# Varying a nanobody against a neogenin fibronectin domain

The starting design is a 123-residue nanobody (VHH) with no well-defined pose on its target, a fibronectin type-III domain of mouse neogenin. Every structure and outcome here is an in silico prediction from a model, not a measurement.

Target: PPKDVTVVSKEGKPRTIIVNWQPPSEANGKITGYIIYYSTDVNAEIHDWVIEPVVGNRLTHQIQELTLDTPYYFKIQARNSKGMGPMSEAVQFRTPKA

Starting design: QVQLVESGGGLVQAGGSLRLSCAASGSTFNPNMMGWYRQAPGKERELVAAIFSTGIILYADSVKGRFTISRDNAKNTVYLQMNSLKPEDTAVYYCNFRLDLREGGPRPHPPYWGKGTPVTVSS

Structure prediction before any mutation:
């Protein structure tokens, strides 16, 4: 799975977060992109999570217009030419108050 | 309230083709994702294909090269062209439209799901 997943608020934009990560140690083939999943409910089934695809070899992604003062949970998986890799553990981040 | 209406499922022989359609009715809105999931008996629901408002398209590995997702933006309709069907594709196919949680407020929108359209592929 992708590693070193971190989530921070964008300076001056409390409804915007920046997700950062690193490629998985065991990439099997060329990584073609990543898929970010997020939800306010960590116990929801994955098919109910929001899907945010990231193309190319980016290791950072911005998510805008989130609800303030709200816990969000994030998981990431890599895509390669042969399929999708395992999903990272959930990372919790609470958006700031206004 | 938005309703999703699937059509195009049915029984087909292996090697055949079907085209699924799903149209949103009700209030006008712009989902950030339109897609198809499927669930075979005794299995978890899995993503088959998705098309995003950014133009990004995802396919499950098992259907890549055989299925094609497309959309008609004017009609809020998503299509799944299924070619070279295999018995393993037998499942109930569910249409899914998503607004992300970024719409904010105390009233989050859950994903919209259709009731499903069964697809059976005989050998």
């Amino acid at each position: 799975p992708p590693k070193d997943v971190t989530v921070v608020s964008k300076e001056g934009k409390p409804r915007t977060i920046i997700v950062n990560w690193q490629p998985p140690s065991e990439a099997n083939g060329k990584i073609t992109g990543y898929i970010i999943y997020y939800s306010t409910d960590v116990n929801a089934e994955i098919h109910d999570w929001v899907i945010e695809p990231v193309v190319g070899n980016r290791l950072t992604h911005q998510i805008q217009e989130l609800t303030l003062d709200t816990p969000y949970y994030f998981k990431i998986q890599a895509r390669n030419s042969k399929g999708m890799g395992p999903m990272s553990e959930a990372v919790q981040f609470r958006t700031p108050k206004a | 309230q938005v309703q999703l209406v699937e059509s195009g499922g049915g029984l087909v022989q292996a090697g055949g083709s079907l085209r699924l359609s799903c149209a949103a009715s009700g209030s006008t809105f712009n989902p950030n994702m339109m897609g198809w999931y499927r669930q075979a008996p005794g299995k978890e629901r899995e993503l088959v294909a998705a098309i995003f408002s950014t133009g990004i398209i995802l396919y499950a590995d098992s259907v890549k090269g055989r299925f094609t997702i497309s959309r008609d933006n004017a009609k809020n309709t998503v299509y799944l062209q299924m070619n070279s069907l295999k018995p393993e594709d037998t499942a109930v196919y569910y249409c899914n439209f998503r607004l992300d949680l970024r719409e904010g407020g105390p009233r989050p929108h859950p994903p919209y799901w259709g009731k499903g359209t069964p697809v059976t592929v005989s050998s």

A script picks the changes and applies them to the current lead, the best design so far. Numbering is sequential along each chain, not an antibody scheme. Residues belong to the nanobody unless marked as the target's.

## 1. F52I, I56T

In CDR2, Phe52 loses its ring and Ile56 becomes polar. Neither has reliable contacts to begin with. The design scores below the start, which remains the current lead. It too lacks a settled pose, so no contacts explain the drop.

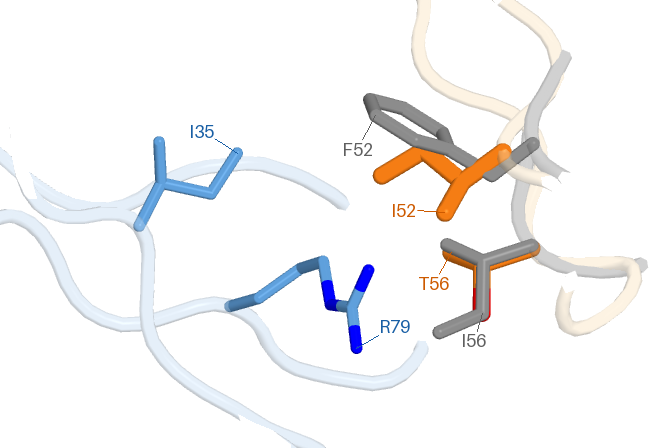
F52I and I56T near target Ile35 and Arg79, old binder overlaid on the new pose, with old side chains gray, new ones orange and target residues blue. The close-ups each come from a single predicted structure, whose polar contacts are dashed; only those that persist from model to model count as bonds in the text.

## 2. N32Y, L101R, H109V

Asn32 in CDR1 and Leu101 and His109 in CDR3 change, again with no known partners. Predicted affinity is higher, and this becomes the current lead.

A pose emerges. Tyr32 hydrogen-bonds to target Glu52 and the backbone of target Ile51. Arg101 forms a salt bridge with the same glutamate, and its backbone bonds to target Tyr38. Val109 has no steady partner. Offering donors to the acidic side chain plausibly anchors the nanobody, though no change is tested alone.

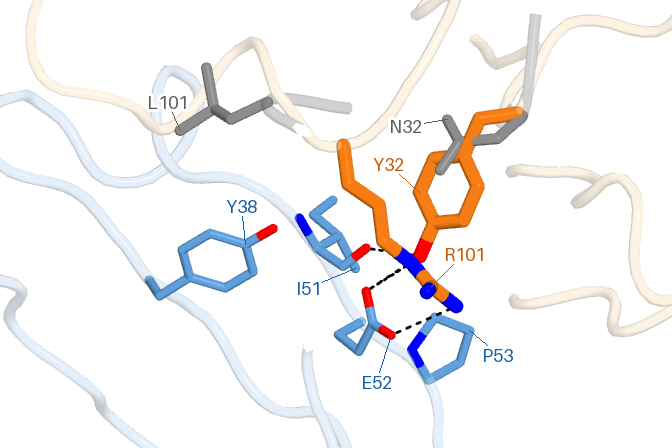
L101R and N32Y with target Tyr38, Ile51, Glu52 and Pro53, old binder overlaid on the new pose.

## 3. Y32P, F52Y, R98L

Proline replaces Tyr32, the partner of target Ile51 and Glu52. Phe52, resting against target Ile51 and Pro53, gains a hydroxyl. Leucine replaces CDR3's Arg98, which bonds to the backbone of target His47 and Trp49.

The design scores far below the current lead and has no reliable pose. Neither proline nor leucine can make side-chain hydrogen bonds, which may account for the loss.

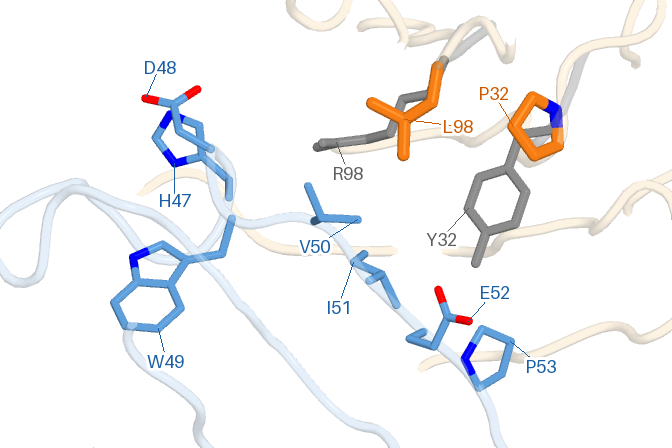
R98L and Y32P overlaid on the earlier pose, beside target His47 through Pro53.

## 4. I57F, R98T

CDR2's Ile57, which only grazes target Arg79, becomes aromatic, while Arg98 and its bonds to the target backbone give way to a short threonine. Predicted affinity is about level, so the current lead stays.

The pose shifts. Thr98 has no steady contact and Tyr32 loses target Ile51, but the backbone of Phe57 bonds to target Arg79, and that of Arg107 to target Thr67 and Tyr72. Gains and losses seem to cancel.

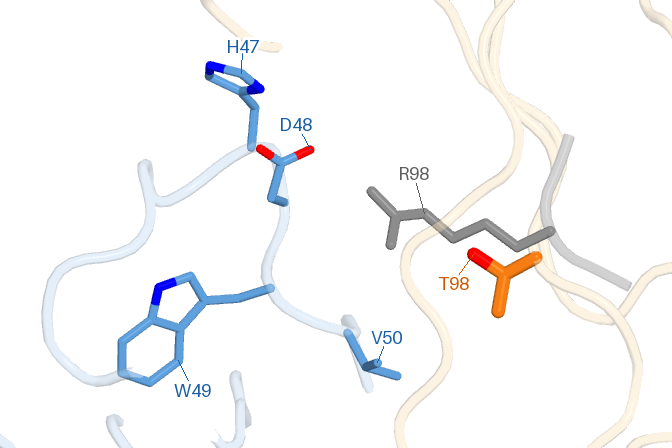
R98T beside target His47, Asp48, Trp49 and Val50.

## 5. F52R, L58Y, Y59G

All three changes fall in CDR2. Phe52 lies on target Ile51 and Pro53, Leu58 on target Ile35 and Arg79, and Tyr59 brushes target Met84.

Predicted affinity is far lower, and no clear pose survives. A charge against nonpolar residues, a bulky ring in leucine's place and a more flexible backbone could each contribute.

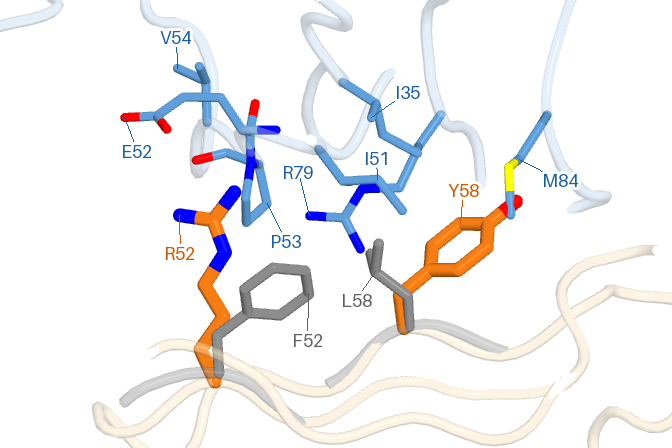
L58Y and F52R overlaid on the earlier pose, near target Ile35, Ile51, Pro53 and Arg79.

## 6. F52G, I57V, Y59W

Phe52 gives up the side chain that covers target Ile51 and Pro53. Ile57 shrinks and Tyr59 grows, at the fringes of target Arg79 and Met84 respectively. The design scores about even with the current lead and is not kept.

In a shifted pose, Gly52 has no steady partner, but Met33 meets target Pro53 and Arg98 meets target Ile51. The Val57 backbone bonds to target Arg79, while Trp59 stays peripheral. Other residues can apparently stand in for the missing ring.

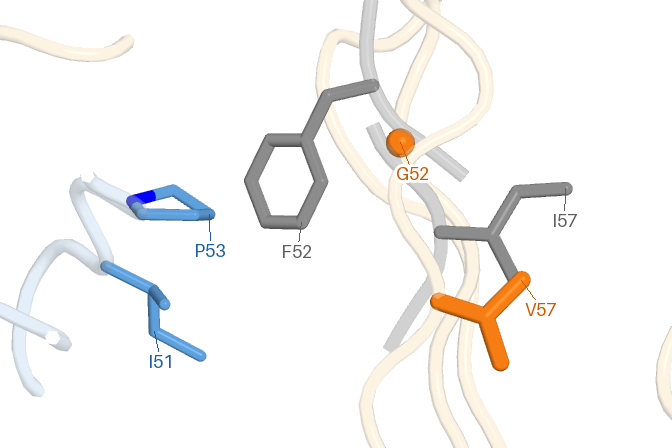
F52G and I57V with target Ile51 and Pro53.

## 7. Y59H, P111K

Histidine replaces Tyr59 at the edge of target Met84, and lysine replaces Pro111, a CDR3 residue without a steady partner. This design scores above the current lead and takes its place.

Lys111 hydrogen-bonds to the backbone of target Asp48, while His59 remains marginal. Arg98 trades its bonds for packing on target Val50, and Glu103 settles against target Tyr38 and Ser39. A long, positive donor likely suits the acidic neighborhood.

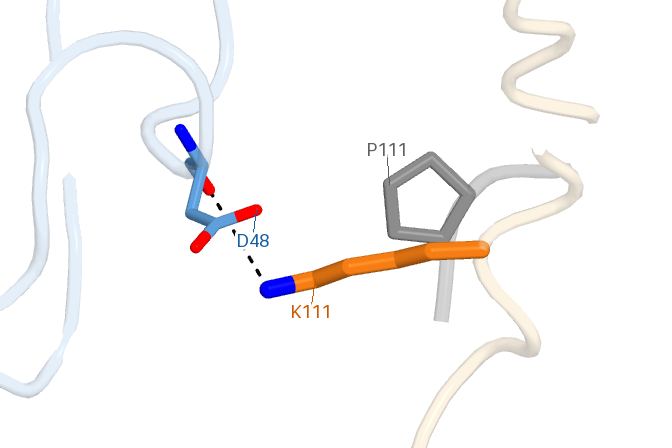
P111K beside target Asp48.

## 8. P106S, P108L

Two CDR3 prolines, neither in steady contact with the target, are replaced. Predicted affinity is higher, and both changes carry forward.

The pose moves. Ser106 hydrogen-bonds to target Arg15 and Thr67, Arg102 forms a salt bridge with target Glu65, and Arg98 regains its earlier bonds. Arg101 loses target Tyr38, and Leu108 finds no steady partner. Removing the prolines may free the loop to reach this polar patch.

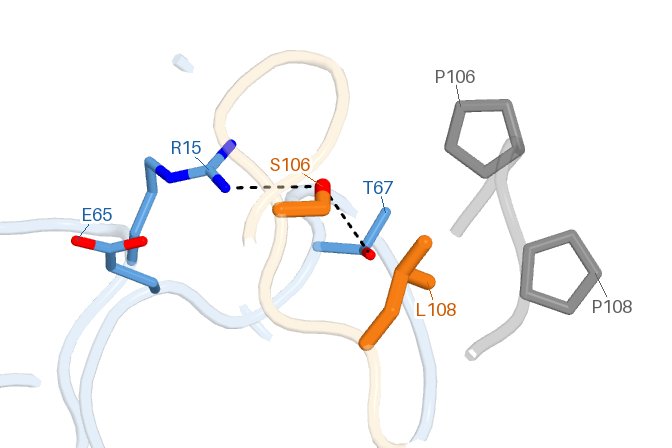
P106S and P108L with target Arg15, Glu65 and Thr67, old binder overlaid on the new pose.

## 9. L58Q, R98I, R102K

Leu58, against target Ile35 and Arg79, turns polar. Arg98, bonded to the backbone of target His47 and Trp49, turns nonpolar. Lysine replaces Arg102, the partner of target Glu65.

The design falls far below the current lead, with no dependable pose. Glutamine may fit poorly against the target's isoleucine. Position 98 may also disfavor hydrophobic residues, since leucine accompanied a similar collapse and threonine did not.

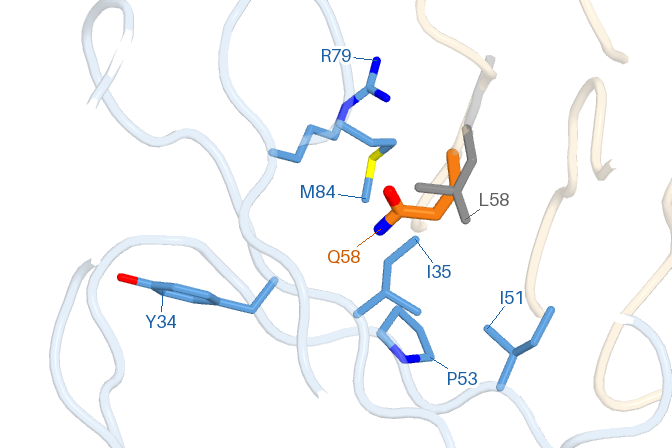
L58Q among target Tyr34, Ile35, Ile51, Pro53, Arg79 and Met84.

## 10. F52M, L58I, G105R

Phe52 and Leu58, which cover target Ile51, Pro53, Ile35 and Arg79, change shape but stay hydrophobic. Arginine replaces CDR3's Gly105, whose backbone bonds to target Arg15.

Predicted affinity is much lower, and the pose becomes uncertain. Arg105 could repel the target's arginine or restrict the loop, but the CDR2 changes cannot be excluded.

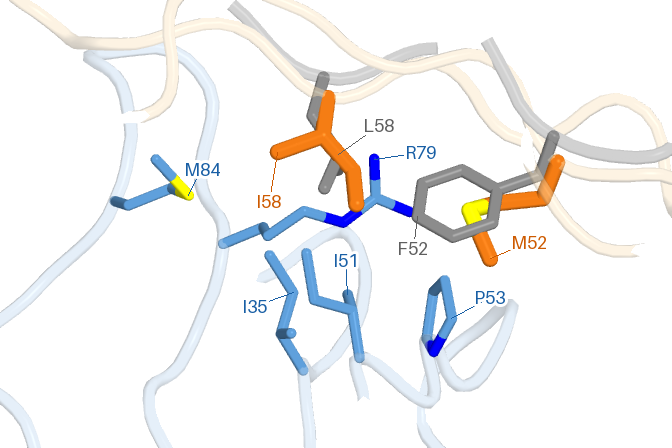
L58I and F52M near target Ile35, Ile51, Pro53 and Arg79.

## 11. Y32R, L58Y, R107S

Tyr32 bonds to target Ile51 and Glu52, and Leu58 sits on target Ile35 and Arg79. CDR3's Arg107 bonds to target Tyr38, pairs with target Glu52, and holds target Glu65 through packing and a backbone bond.

With all three replaced, the design scores far below the current lead and finds no firm pose. Serine is probably too short to span arginine's partners, though all three loops are disturbed at once.

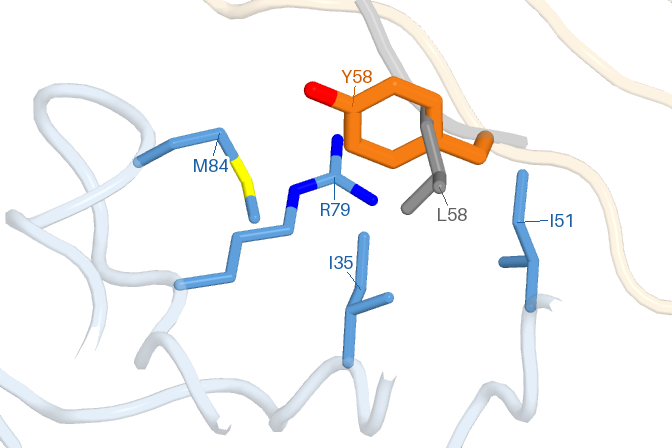
L58Y near target Ile35, Ile51, Arg79 and Met84.

## 12. M33S, L58F, R107S

CDR1's Met33, just touching target Ile51, shrinks. Leu58 becomes aromatic beside target Ile35 and Arg79, and Arg107 again gives up its reach to target Tyr38, Glu52 and Glu65.

Predicted affinity is far lower, with the pose unresolved. Keeping Tyr32 is not enough. The likely causes are a ring at 58 and serine at 107, which these designs cannot separate.

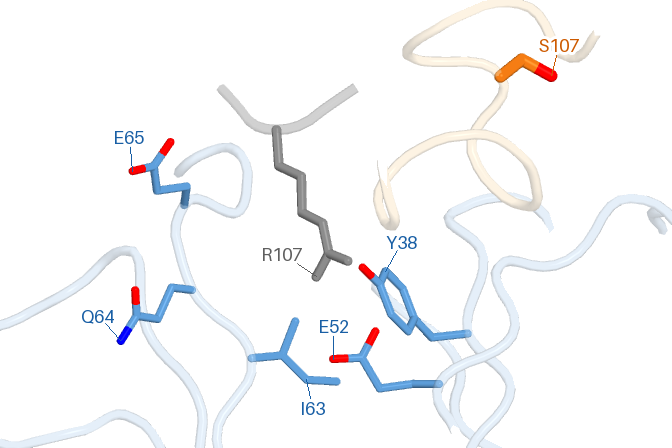
R107S overlaid on the earlier pose, with target Tyr38, Glu52 and Glu65.

## 13. H59Y, R98D, P110D

His59, brushing target Met84, reverts to tyrosine. Aspartates replace Arg98, bonded to the backbone of target His47 and Trp49, and Pro110, which has no steady partner. The design scores above the current lead and succeeds it.

Neither aspartate makes steady contact, and Tyr59 stays marginal. Instead, Lys111 bonds to the backbone of target Trp49, Met33 packs against target Ile51, and the backbone bond to target Arg15 passes from Gly105 to Gly104. The benefit looks indirect, perhaps from reshaping an arginine-rich loop.

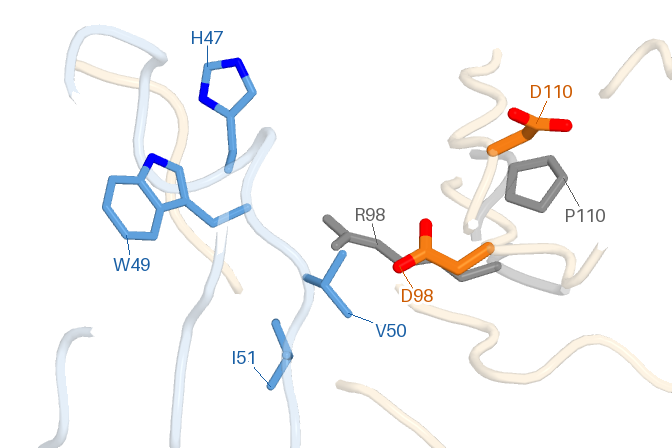
R98D and P110D near target His47, Trp49, Val50 and Ile51.

## 14. R102K, S106N

Lysine replaces Arg102 opposite target Glu65. Asparagine replaces Ser106, which bonds to target Arg15 and Thr67. Predicted affinity is lower than the current lead's.

Lys102 keeps the salt bridge. Asn106 keeps the bond to target Arg15 but only packs against target Thr67, and Gly104 loses its bond. The larger amide probably fits this spot less well than a small hydroxyl.

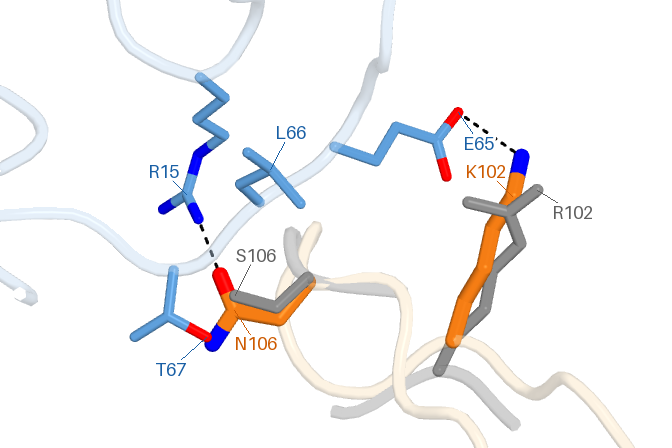
S106N and R102K with target Arg15, Glu65, Leu66 and Thr67.

## 15. I56T, S106K, V109L

Ile56 lies on target Pro53 and Val55, Ser106 links target Arg15 and Thr67, and Val109 now rests on target Val50. Replacing them puts the design far below the current lead.

Thr56 loses target Val55, and Lys106 merely skims the polar patch. Gly104 loses its bond, as does Arg107 with target Tyr38, while Leu109 keeps valine's contact. Reduced hydrophobic cover and a long cation beside target Arg15 probably both hurt.

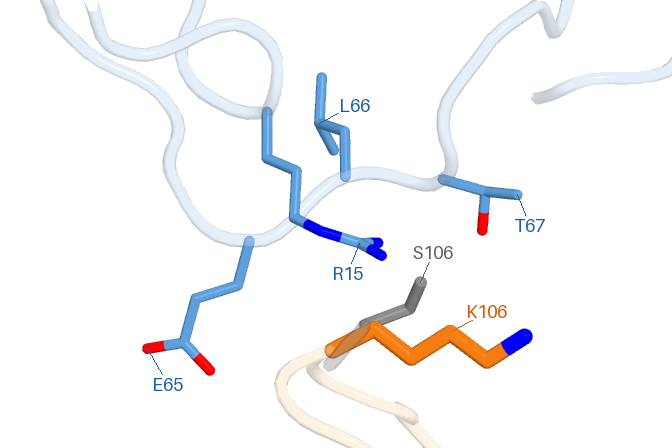
S106K with target Arg15, Glu65, Leu66 and Thr67.

## 16. M33F, I56F, L58V

Phenylalanines replace Met33, on target Ile51, and Ile56, on target Pro53 and Val55. Leu58 shortens beside target Ile35 and Arg79. The design scores below the current lead.

All three keep their partners, and Phe56 adds target Arg79. However, Tyr32 loses its bond to target Glu52, and Ser106 no longer packs against target Thr67. The extra bulk may nudge polar anchors out of place.

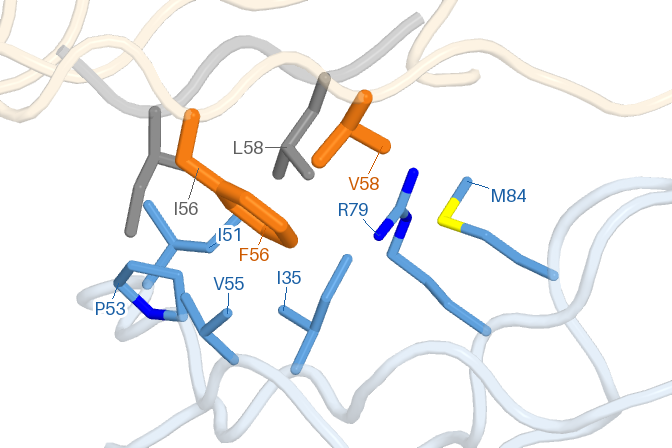
I56F and L58V with target Ile35, Ile51, Pro53, Val55 and Arg79.

## 17. Y59N, G105D, L108S

Three lightly engaged residues change: Tyr59 near target Met84, Gly105 near target Arg15 and Glu65, and Leu108 near target Thr67. Predicted affinity is far lower.

The pose shifts, and none of the replacements holds a steady contact. Gly104 loses target Arg15, Ser106 its bond to target Thr67, and Ile56 its contact with target Val55. Since arginine at 105 also accompanied a large drop, the loop may need glycine's flexibility there.

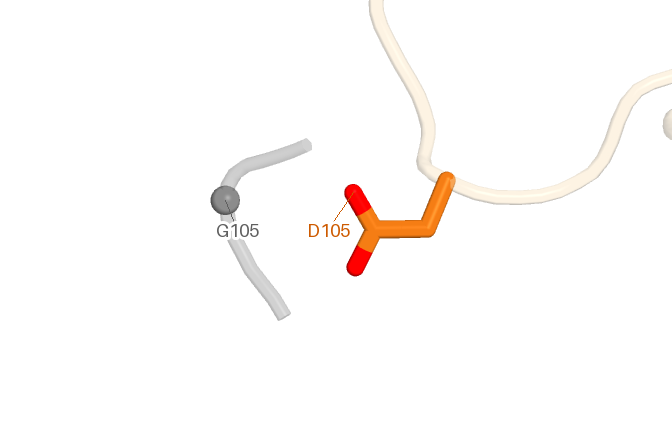
G105D, old binder overlaid on the new pose, with no target residue close enough to draw.

## 18. F29R, R102Y

CDR1's Phe29, with no steady partner, becomes arginine, and tyrosine replaces Arg102, salt-bridged to target Glu65. Predicted affinity is essentially unchanged, and the current lead stays.

Arg29 makes no lasting contact, and Tyr102 only grazes the glutamate. The salt bridge seems dispensable, perhaps because an exposed ion pair gains little over contact with water.

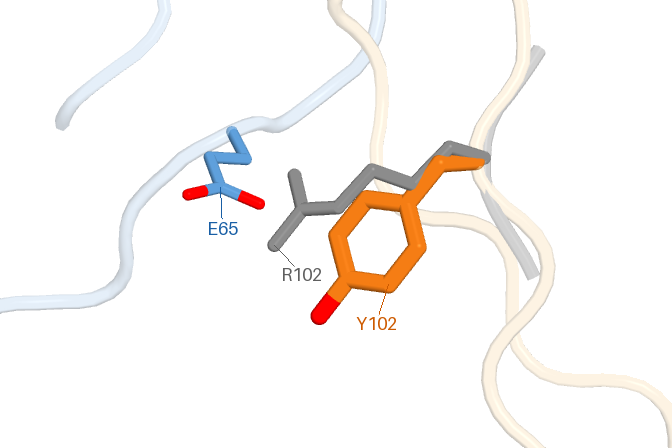
R102Y beside target Glu65.

## 19. S106I, K111R

Isoleucine replaces Ser106, the partner of target Arg15 and Thr67. Arginine replaces Lys111, which lies along target Asp48 and Trp49 and bonds to the latter's backbone. The design scores far below the current lead.

Arg111 bonds to the backbone of target His47 and Trp49, but Ile106 only packs against target Arg15. Gly104 loses its bond, and Tyr32 loses target Glu52. Losing serine's small hydroxyl is the likelier cause, consistent with the other replacements at 106.

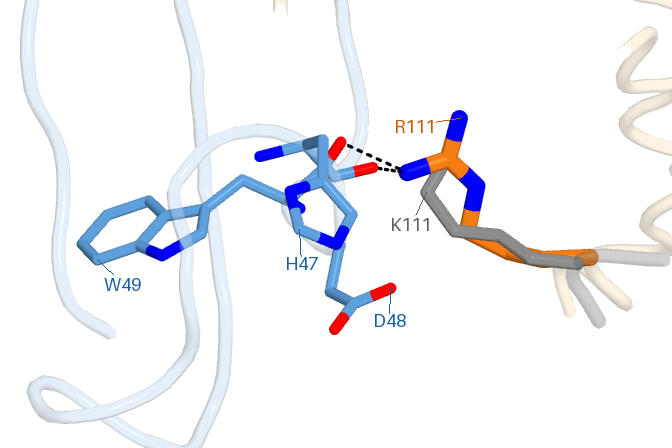
K111R with target His47, Asp48 and Trp49.

## What the predictions favor

Design 13 is the best overall. It scores far above the start, with a moderately confident predicted interface, and carries N32Y, R98D, L101R, P106S, P108L, H109V, P110D and P111K.

Final design: QVQLVESGGGLVQAGGSLRLSCAASGSTFNPYMMGWYRQAPGKERELVAAIFSTGIILYADSVKGRFTISRDNAKNTVYLQMNSLKPEDTAVYYCNFDLDRREGGSRLVDKYWGKGTPVTVSS

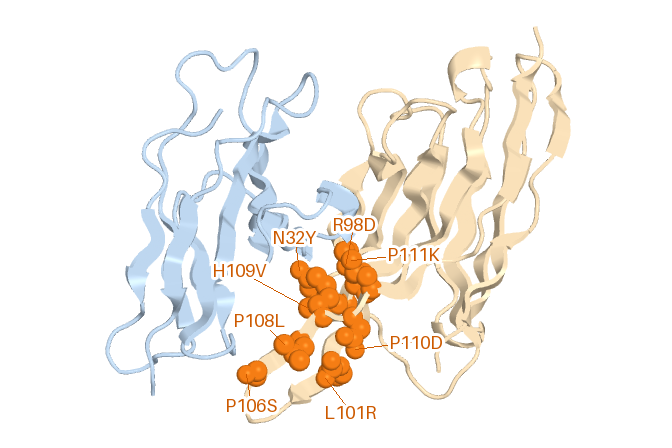
The final complex, with the target pale blue, the binder pale orange and side chains that differ from the start as orange spheres.

Most changes are tested in groups, so individual preferences are inferences. Along the target's stretch from His47 to Val55, the predictions favor hydrophobic cover combined with hydrogen-bond donors. Tyr32 bonds to target Ile51 and Glu52, and Lys111 to the backbone of target Trp49. Met33, Phe52, Ile56 and Val109 cover target Val50, Ile51, Pro53 and Val55, while framework Tyr37, Arg45 and Trp113 surround target His47.

On the neighboring surface, leucine at 58 suits target Ile35 and Arg79, and every design replacing it scores lower. Framework Asp61 bonds to the backbone of target Met84. The patch around target Arg15 and Thr67 favors a small hydroxyl at 106 after the flexible Gly104 and Gly105, with a long arginine at 107 reaching target Tyr38 and Glu65.

Positions 29, 57 and 102 appear more forgiving, and 98 accepts polar or charged residues. The predictions argue against hydrophobic side chains at 98, rings at 58, anything larger than serine at 106, charges at 105, and added bulk that costs established hydrogen bonds.